The target is a putative quinol monooxygenase from Sphingomonadaceae.

Target sequence: MPVTVIAEFHAAPGKLDELTATLKAVLPDTRAYDGCLGLDSWLDPARDTIILTEQWVSHDHYDRYLAWRSETGVLAAAAGLLEGGAAGFVPRKCVAAGV

Starting antibody Fv, numbered sequentially along each chain: VH: EVQLQESGPSLVKPSQTLSLTCSVTGDSITNLDWSWIRKFPGNKLEYMGYISYRGSAHYHPSLKSRISITRDTSKNQHYLQLSSVTTEDTATYYCANKVGVYWGEGTLVTVSA VL: DIVLTQSPATLSVTPGDSVSLSCRASQSVSNSLHWYQQKSHESPRLLIKYVSYLQSGIPSRFSGSGSGTDFTLSINSVETEDFGMYFCQQRSEDLATFGGGTKLEIK

Here is the predicted structure of the unmutated complex.
Amino acid sequence: MPVTVIAEFHAAPGKLDELTATLKAVLPDTRAYDGCLGLDSWLDPARDTIILTEQWVSHDHYDRYLAWRSETGVLAAAAGLLEGGAAGFVPRKCVAAGV
Amino acid sequence: EVQLQESGPSLVKPSQTLSLTCSVTGDSITNLDWSWIRKFPGNKLEYMGYISYRGSAHYHPSLKSRISITRDTSKNQHYLQLSSVTTEDTATYYCANKVGVYWGEGTLVTVSA
Amino acid sequence: DIVLTQSPATLSVTPGDSVSLSCRASQSVSNSLHWYQQKSHESPRLLIKYVSYLQSGIPSRFSGSGSGTDFTLSINSVETEDFGMYFCQQRSEDLATFGGGTKLEIK
Repeated sequence: MPVTVIAEFHAAPGKLDELTATLKAVLPDTRAYDGCLGLDSWLDPARDTIILTEQWVSHDHYDRYLAWRSETGVLAAAAGLLEGGAAGFVPRKCVAAGV
Repeated sequence: EVQLQESGPSLVKPSQTLSLTCSVTGDSITNLDWSWIRKFPGNKLEYMGYISYRGSAHYHPSLKSRISITRDTSKNQHYLQLSSVTTEDTATYYCANKVGVYWGEGTLVTVSA
Repeated sequence: DIVLTQSPATLSVTPGDSVSLSCRASQSVSNSLHWYQQKSHESPRLLIKYVSYLQSGIPSRFSGSGSGTDFTLSINSVETEDFGMYFCQQRSEDLATFGGGTKLEIK
């Protein structure tokens, strides 16, 4: 069964434009990664936060994707643009709430 | 925008080694896994193998003794070598990412004396 | 190797017809069954991934179904741009394989 991942990127003060440009540059690779079924991006302007709504074939596919991003240095580079560094990236693996 | 382009000779003699280059622009080749696929006369596709983002190559068992897939990350290119070719290796060769979202235009290679 | 058998080999239709193309696997590929289109003089194009999920930019007249060993690509109301080759692919193992293809042609 597919899974939904909600990922938040909380931009550091003054870094929203640079964060947005960085995500535009890297998300094509996310969409082409094995197991990604699709994603949409959203801005919460009151919090300078980019939110991704992602569909993945499984949690294992998403875990492999994150491991790849960590190994290739992209997560560390993005952390420099985030409020609180790495803490500004908040991935949430979801299940259907049935409502 | 990710783009792939195959290049190499269009004519290769039997028993020689076929060597092709896939040039990638718009992304680093260390970001995805990259495959070689060929289409024979008669419209049959064969998956030849891939090179992982870490550089580990994986080959179809029927080609394992003759195939090499390598890369040069500084040039953002990956390569196919197929040794000891015969006329049965005449095909259009494509590079693609492993999950098939990005494809090159393809290059026809004819093996003929 | 996992063998994918596509049928029919050729399907002749008039634009506006609805059609179904079959792909059968020699062993279970779970949900790792994908469909590609290849028009004359073009590269393959991914249509459907993981049985039923349309790739971005693919018209909704394409749909996929099936599980395990039996899979179907359906085209609702074929358009003239749809003629060409259709291939299924499995990626349930480290090395992918393709089916033999179905040619969709104008009657």

All structures and effects on binding here are computed rather than measured, and reflect how a structure prediction model scores the interface.

## Round 1: VH Y102H

Can histidine stand in for tyrosine at VH 102 in CDR-H3?

Prediction: Binding is expected to weaken, so the starting design remains the baseline. VH Y102 rests against target A32, whereas the mutant cannot be placed with confidence. The smaller, more polar ring may cover that alanine less well.

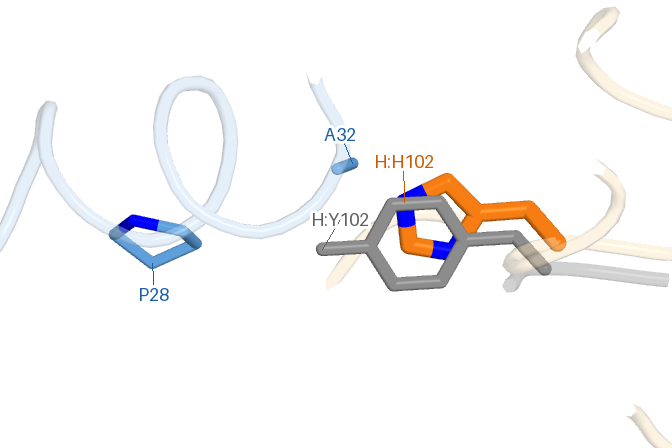
VH Y102H near target P28 and A32, with the old side chain gray, the new one orange and target residues blue. Each close-up shows one of several predicted models, with close polar atoms joined by dashes; a bond that most other predictions lack is treated as absent in the text.

## Round 2: VH Y53A

What happens when VH Y53A trims a CDR-H2 ring to a methyl group?

Prediction: This is a predicted loss. The tyrosine lies against helical target residues W68, E71 and T72 and hydrogen-bonds to E71. Alanine yields no reliable pose, probably because it cannot span that surface.

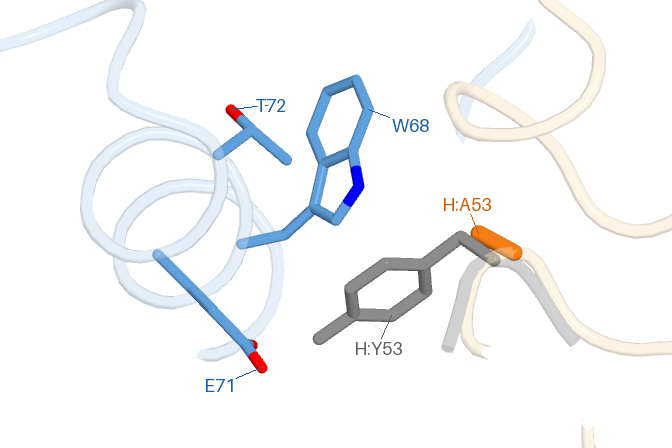
VH Y53A beside target W68, E71 and T72.

## Round 3: VH V101I

How does the extra carbon of VH V101I fare in CDR-H3?

Prediction: The mutant is superior by the score and becomes the baseline. Both side chains sit against target A32. Isoleucine may fit this nonpolar spot more snugly, though no new contact explains the gain.

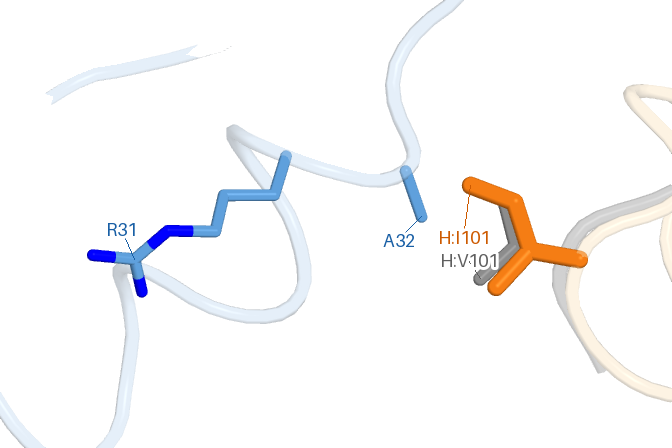
VH V101I beside target R31 and A32.

## Round 4: VH Y102I, VL K49A and Y50L

What if VH Y102I joins VL K49A in the framework and VL Y50L in CDR-L2?

Prediction: Predicted binding is much weaker. In the baseline, VH Y102 only grazes target P28 and A32, and VL K49 leans on target L37. VL Y50 hydrogen-bonds to target D34 and covers G35, L37 and V57. The mutant has no dependable pose. Leucine cannot make that hydrogen bond and alanine has little reach, but the blame cannot be divided among the mutations.

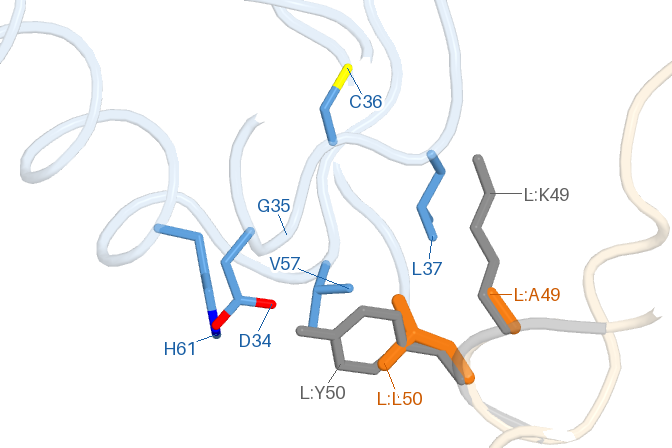
VL Y50L and K49A, overlaid on the baseline pose, near target D34, G35, L37 and V57.

## Round 5: VH V99G

What follows when VH V99G removes a CDR-H3 side chain?

Prediction: A large predicted loss follows. VH V99 nestles against target A32 and D34, and with glycine the antibody's placement is uncertain. Lost packing or a looser loop could be responsible, at least with the neighbouring residues as they stand.

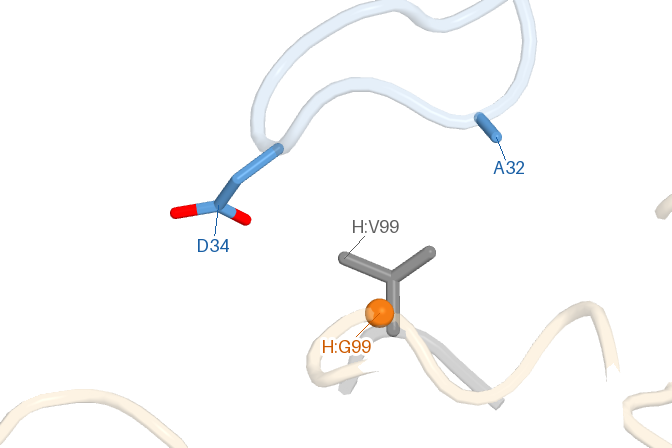
VH V99G beside target A32 and D34.

## Round 6: VH L32H and Y53I, VL N31L

How do VH L32H in CDR-H1, VH Y53I and VL N31L in CDR-L1 work together?

Prediction: The set is inferior by the score. VH 32 trades packing against target A32 for a hydrogen bond to D29, and VH I53 keeps target W68 but loses E71. VL 31 shifts a glancing contact from target V57 to P2, while VL Y50 gains a hydrogen bond to the target G35 backbone. The new bonds apparently do not repay what is lost.

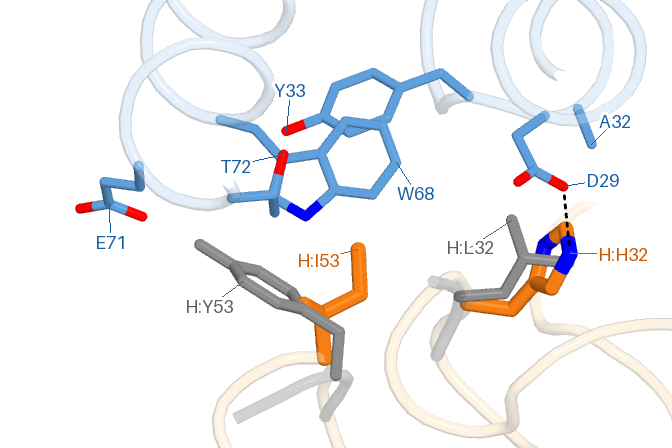
VH Y53I and L32H near target D29, A32, W68 and E71.

## Round 7: VH L32T

Does the small, polar threonine of VH L32T suit CDR-H1?

Prediction: Modelled binding weakens. Leucine meets target A32, whereas threonine only brushes W68. In this baseline, the mutation seems to give up a nonpolar contact for little return.

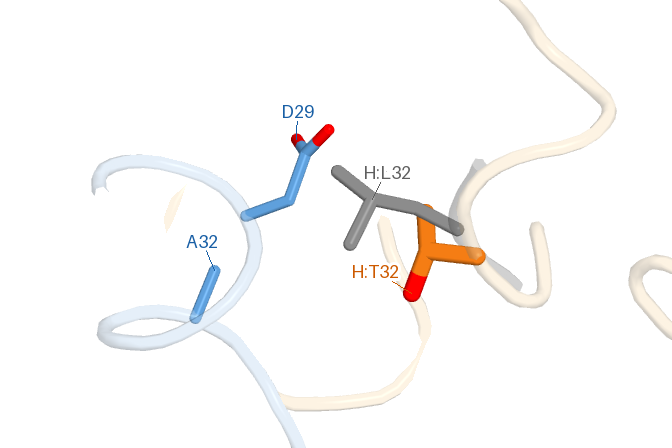
VH L32T beside target D29 and A32.

## Round 8: VL Y53R

What does the positive charge of VL Y53R do in CDR-L2?

Prediction: The mutant is far inferior by the score. VL Y53 lies on target P2 and L37, and no convincing pose emerges with arginine. These nonpolar residues probably suit an aromatic ring better than a flexible, charged chain.

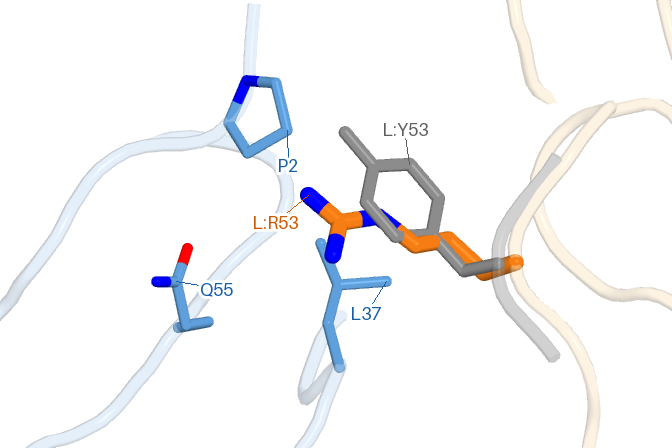
VL Y53R beside target P2, L37 and Q55.

## Round 9: VH I101M, VL Y50R and Y53I

What comes of combining VH I101M with VL Y50R and Y53I?

Prediction: The predicted loss is large. The mutations replace VH I101 at target A32, VL Y50 at the loop around target D34, and VL Y53 at target P2 and L37. Arginine could in principle pair with D34, but there is no trustworthy pose to support that. Removing both VL rings is a plausible cause, though not an isolated one.

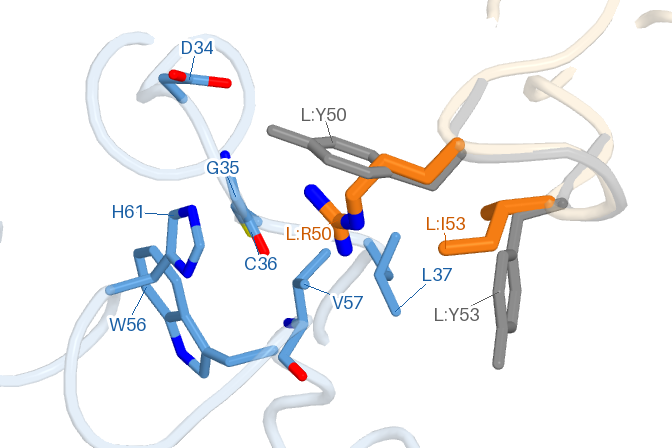
VL Y50R and Y53I, overlaid on the baseline pose, near target D34, L37 and V57.

## Round 10: VH D27E, VL N31Y and Y50F

How does the design respond to VH D27E with VL N31Y and Y50F?

Prediction: Computed binding is much weaker. In the baseline, VH D27 sits near the like charge of target D29, and VL N31 skims target V57. Glutamate keeps the negative charge, tyrosine adds bulk, and VL F50 lacks the hydroxyl that bonds to target D34. That bond may matter, but the mutant's pose is uncertain and any of the mutations could contribute.

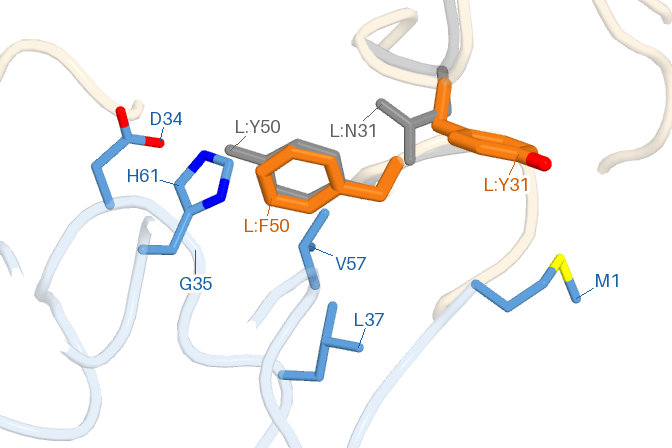
VL Y50F and N31Y near target D34, G35, L37 and V57.

## Round 11: VH L32M and Y53V, VL Y53D

What is the effect of VH L32M and Y53V alongside VL Y53D?

Prediction: This set is far inferior by the score. It replaces VH L32 at target A32, VH Y53 at target W68 and E71, and VL Y53 at target P2 and L37, leaving no reliable placement. Valine may be too short for the helix surface, and aspartate is probably a poor partner for a nonpolar patch.

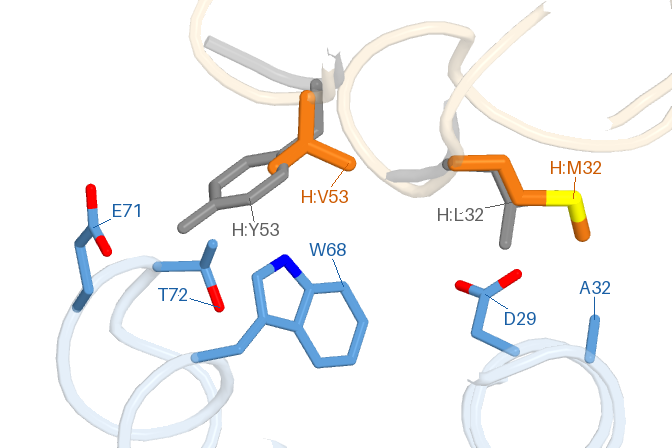
VH Y53V and L32M, overlaid on the baseline pose, near target A32, W68 and E71.

## Round 12: VH I29M, N31V and R54S

Where do VH I29M and N31V in CDR-H1, plus VH R54S in CDR-H2, leave the design?

Prediction: Predicted binding is about unchanged, and the baseline is kept. VH 29 makes no lasting contact either way. VH S54 loses the salt bridge to target E71, while VH V31 loses the hydrogen bond to target D29 and now meets W68 through a backbone hydrogen bond.

Meanwhile, VH T30 bonds to target D29, VH L32 moves from target A32 to W68, and VH Y102 settles onto A32. These shifts may offset the losses.

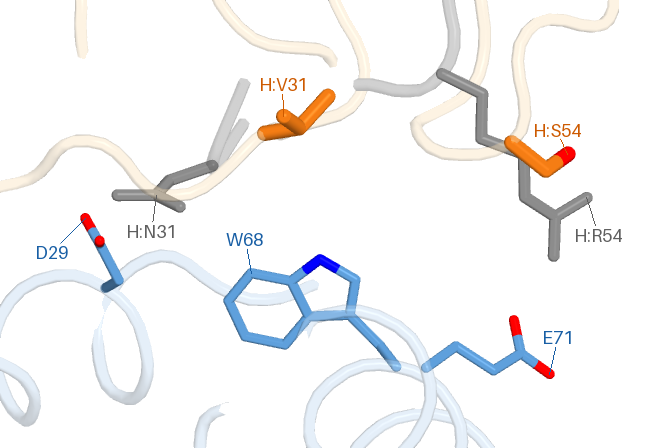
VH N31V and R54S near target D29, W68 and E71.

## Round 13: VH I29V, L32T and V99G

What happens when VH L32T and V99G come together with VH I29V?

Prediction: This is a predicted gain, and all three mutations enter the baseline. Unlike the isoleucine before it, VH V29 engages the target, touching D29 and W68 and hydrogen-bonding to D29 through its own backbone. VH 32 moves from target A32 to W68, and VH G99 only grazes target A32 and D34.

VH N31 gives up its bond to target D29 for a backbone hydrogen bond to W68 and contact with T72. VH N97 bonds to the target A32 backbone, and VH D27 no longer crowds the like-charged target D29. Since L32T and V99G each lose alone, the smaller residues probably act together to let the loops reseat.

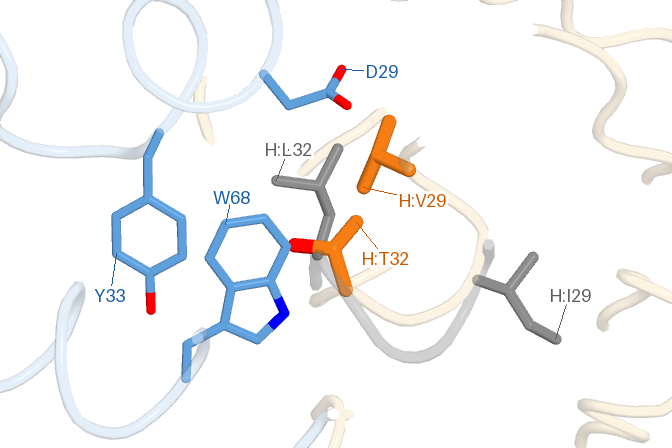
VH I29V and L32T near target D29, Y33 and W68, with the earlier binder overlaid on the new pose.

## Round 14: VH Y53L and R54K, VL Y50R

How do VH Y53L and R54K fare with VL Y50R?

Prediction: Binding is expected to be much weaker. In the baseline, VH Y53 covers target W68, E71 and T72, VH Y53 and R54 both bond to E71, and VL Y50 bonds to target D34. The mutant cannot be placed reliably. Lysine preserves the charge, so the lost tyrosines seem the likelier cause.

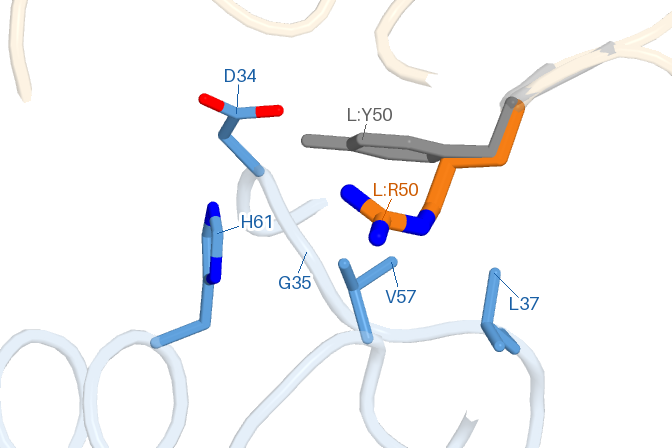
VL Y50R, overlaid on the baseline pose, near target D34, G35, L37 and V57.

## Round 15: VH Y53F and I101V, VL E93D

What results from VH Y53F, the reversion VH I101V, and VL E93D in CDR-L3?

Prediction: Predicted binding is stronger, and the set is carried forward. VH F53 loses the hydrogen bond to target E71 and the contact with T72, but lies across R64, A67, W68 and E71. VH D33 gains a hydrogen bond to target Y33 and a salt bridge to R64, although VH K98 now sits near that positive charge and VH V29 leaves target W68.

VH V101 still meets target A32, and VL 93 remains without steady contact. The repositioned ring and new polar contacts may explain the gain, but no mutation is isolated.

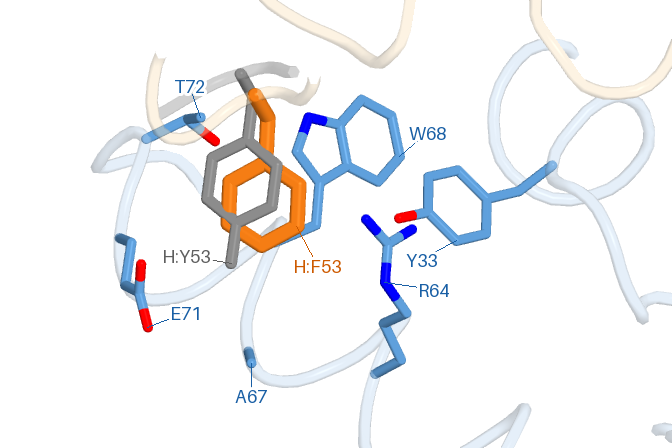
VH Y53F near target Y33, R64, A67, W68 and E71.

## The best design

The round 15 design is the best overall, far superior to the start by the score and with a confidently predicted interface. It carries VH I29V, L32T, Y53F and V99G, plus VL E93D.

Final sequence: VH: EVQLQESGPSLVKPSQTLSLTCSVTGDSVTNTDWSWIRKFPGNKLEYMGYISFRGSAHYHPSLKSRISITRDTSKNQHYLQLSSVTTEDTATYYCANKGGVYWGEGTLVTVSA VL: DIVLTQSPATLSVTPGDSVSLSCRASQSVSNSLHWYQQKSHESPRLLIKYVSYLQSGIPSRFSGSGSGTDFTLSINSVETEDFGMYFCQQRSDDLATFGGGTKLEIK

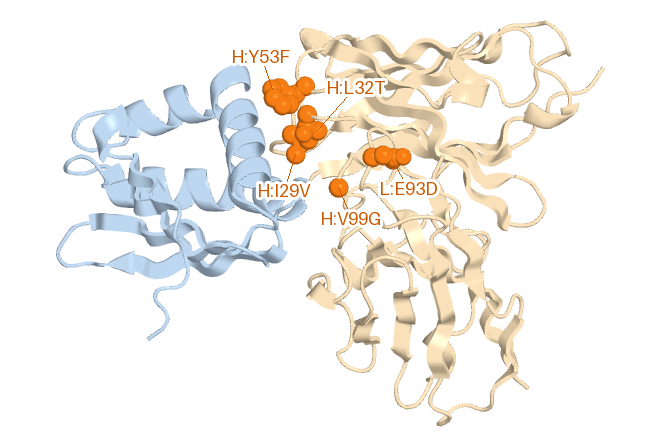
The final complex, with the target pale blue, the binder pale orange and side chains that differ from the start as orange spheres.

## What does this target want from a binder?

The predictions favor an aromatic ring at VH 53 against the helix bearing target W68, and its hydroxyl appears dispensable. They also favor tyrosines at VL 50 and 53 around target L37, with VL Y50 and R91 bonding to target D34, although VL Y50 is never mutated alone.

Around target D29 and A32, they favor valine or isoleucine at VH 101, tyrosine at VH 102, and the small VH V29, T32 and G99 as a set. In the best model, VH D33 pairs with target R64 and VH R54 with target E71, though losing the latter bridge appears tolerable alongside other changes.

The predictions argue against charged residues at VL 53, nonaromatic residues at VH 53, replacing VL Y50, and making VH L32T or V99G on its own.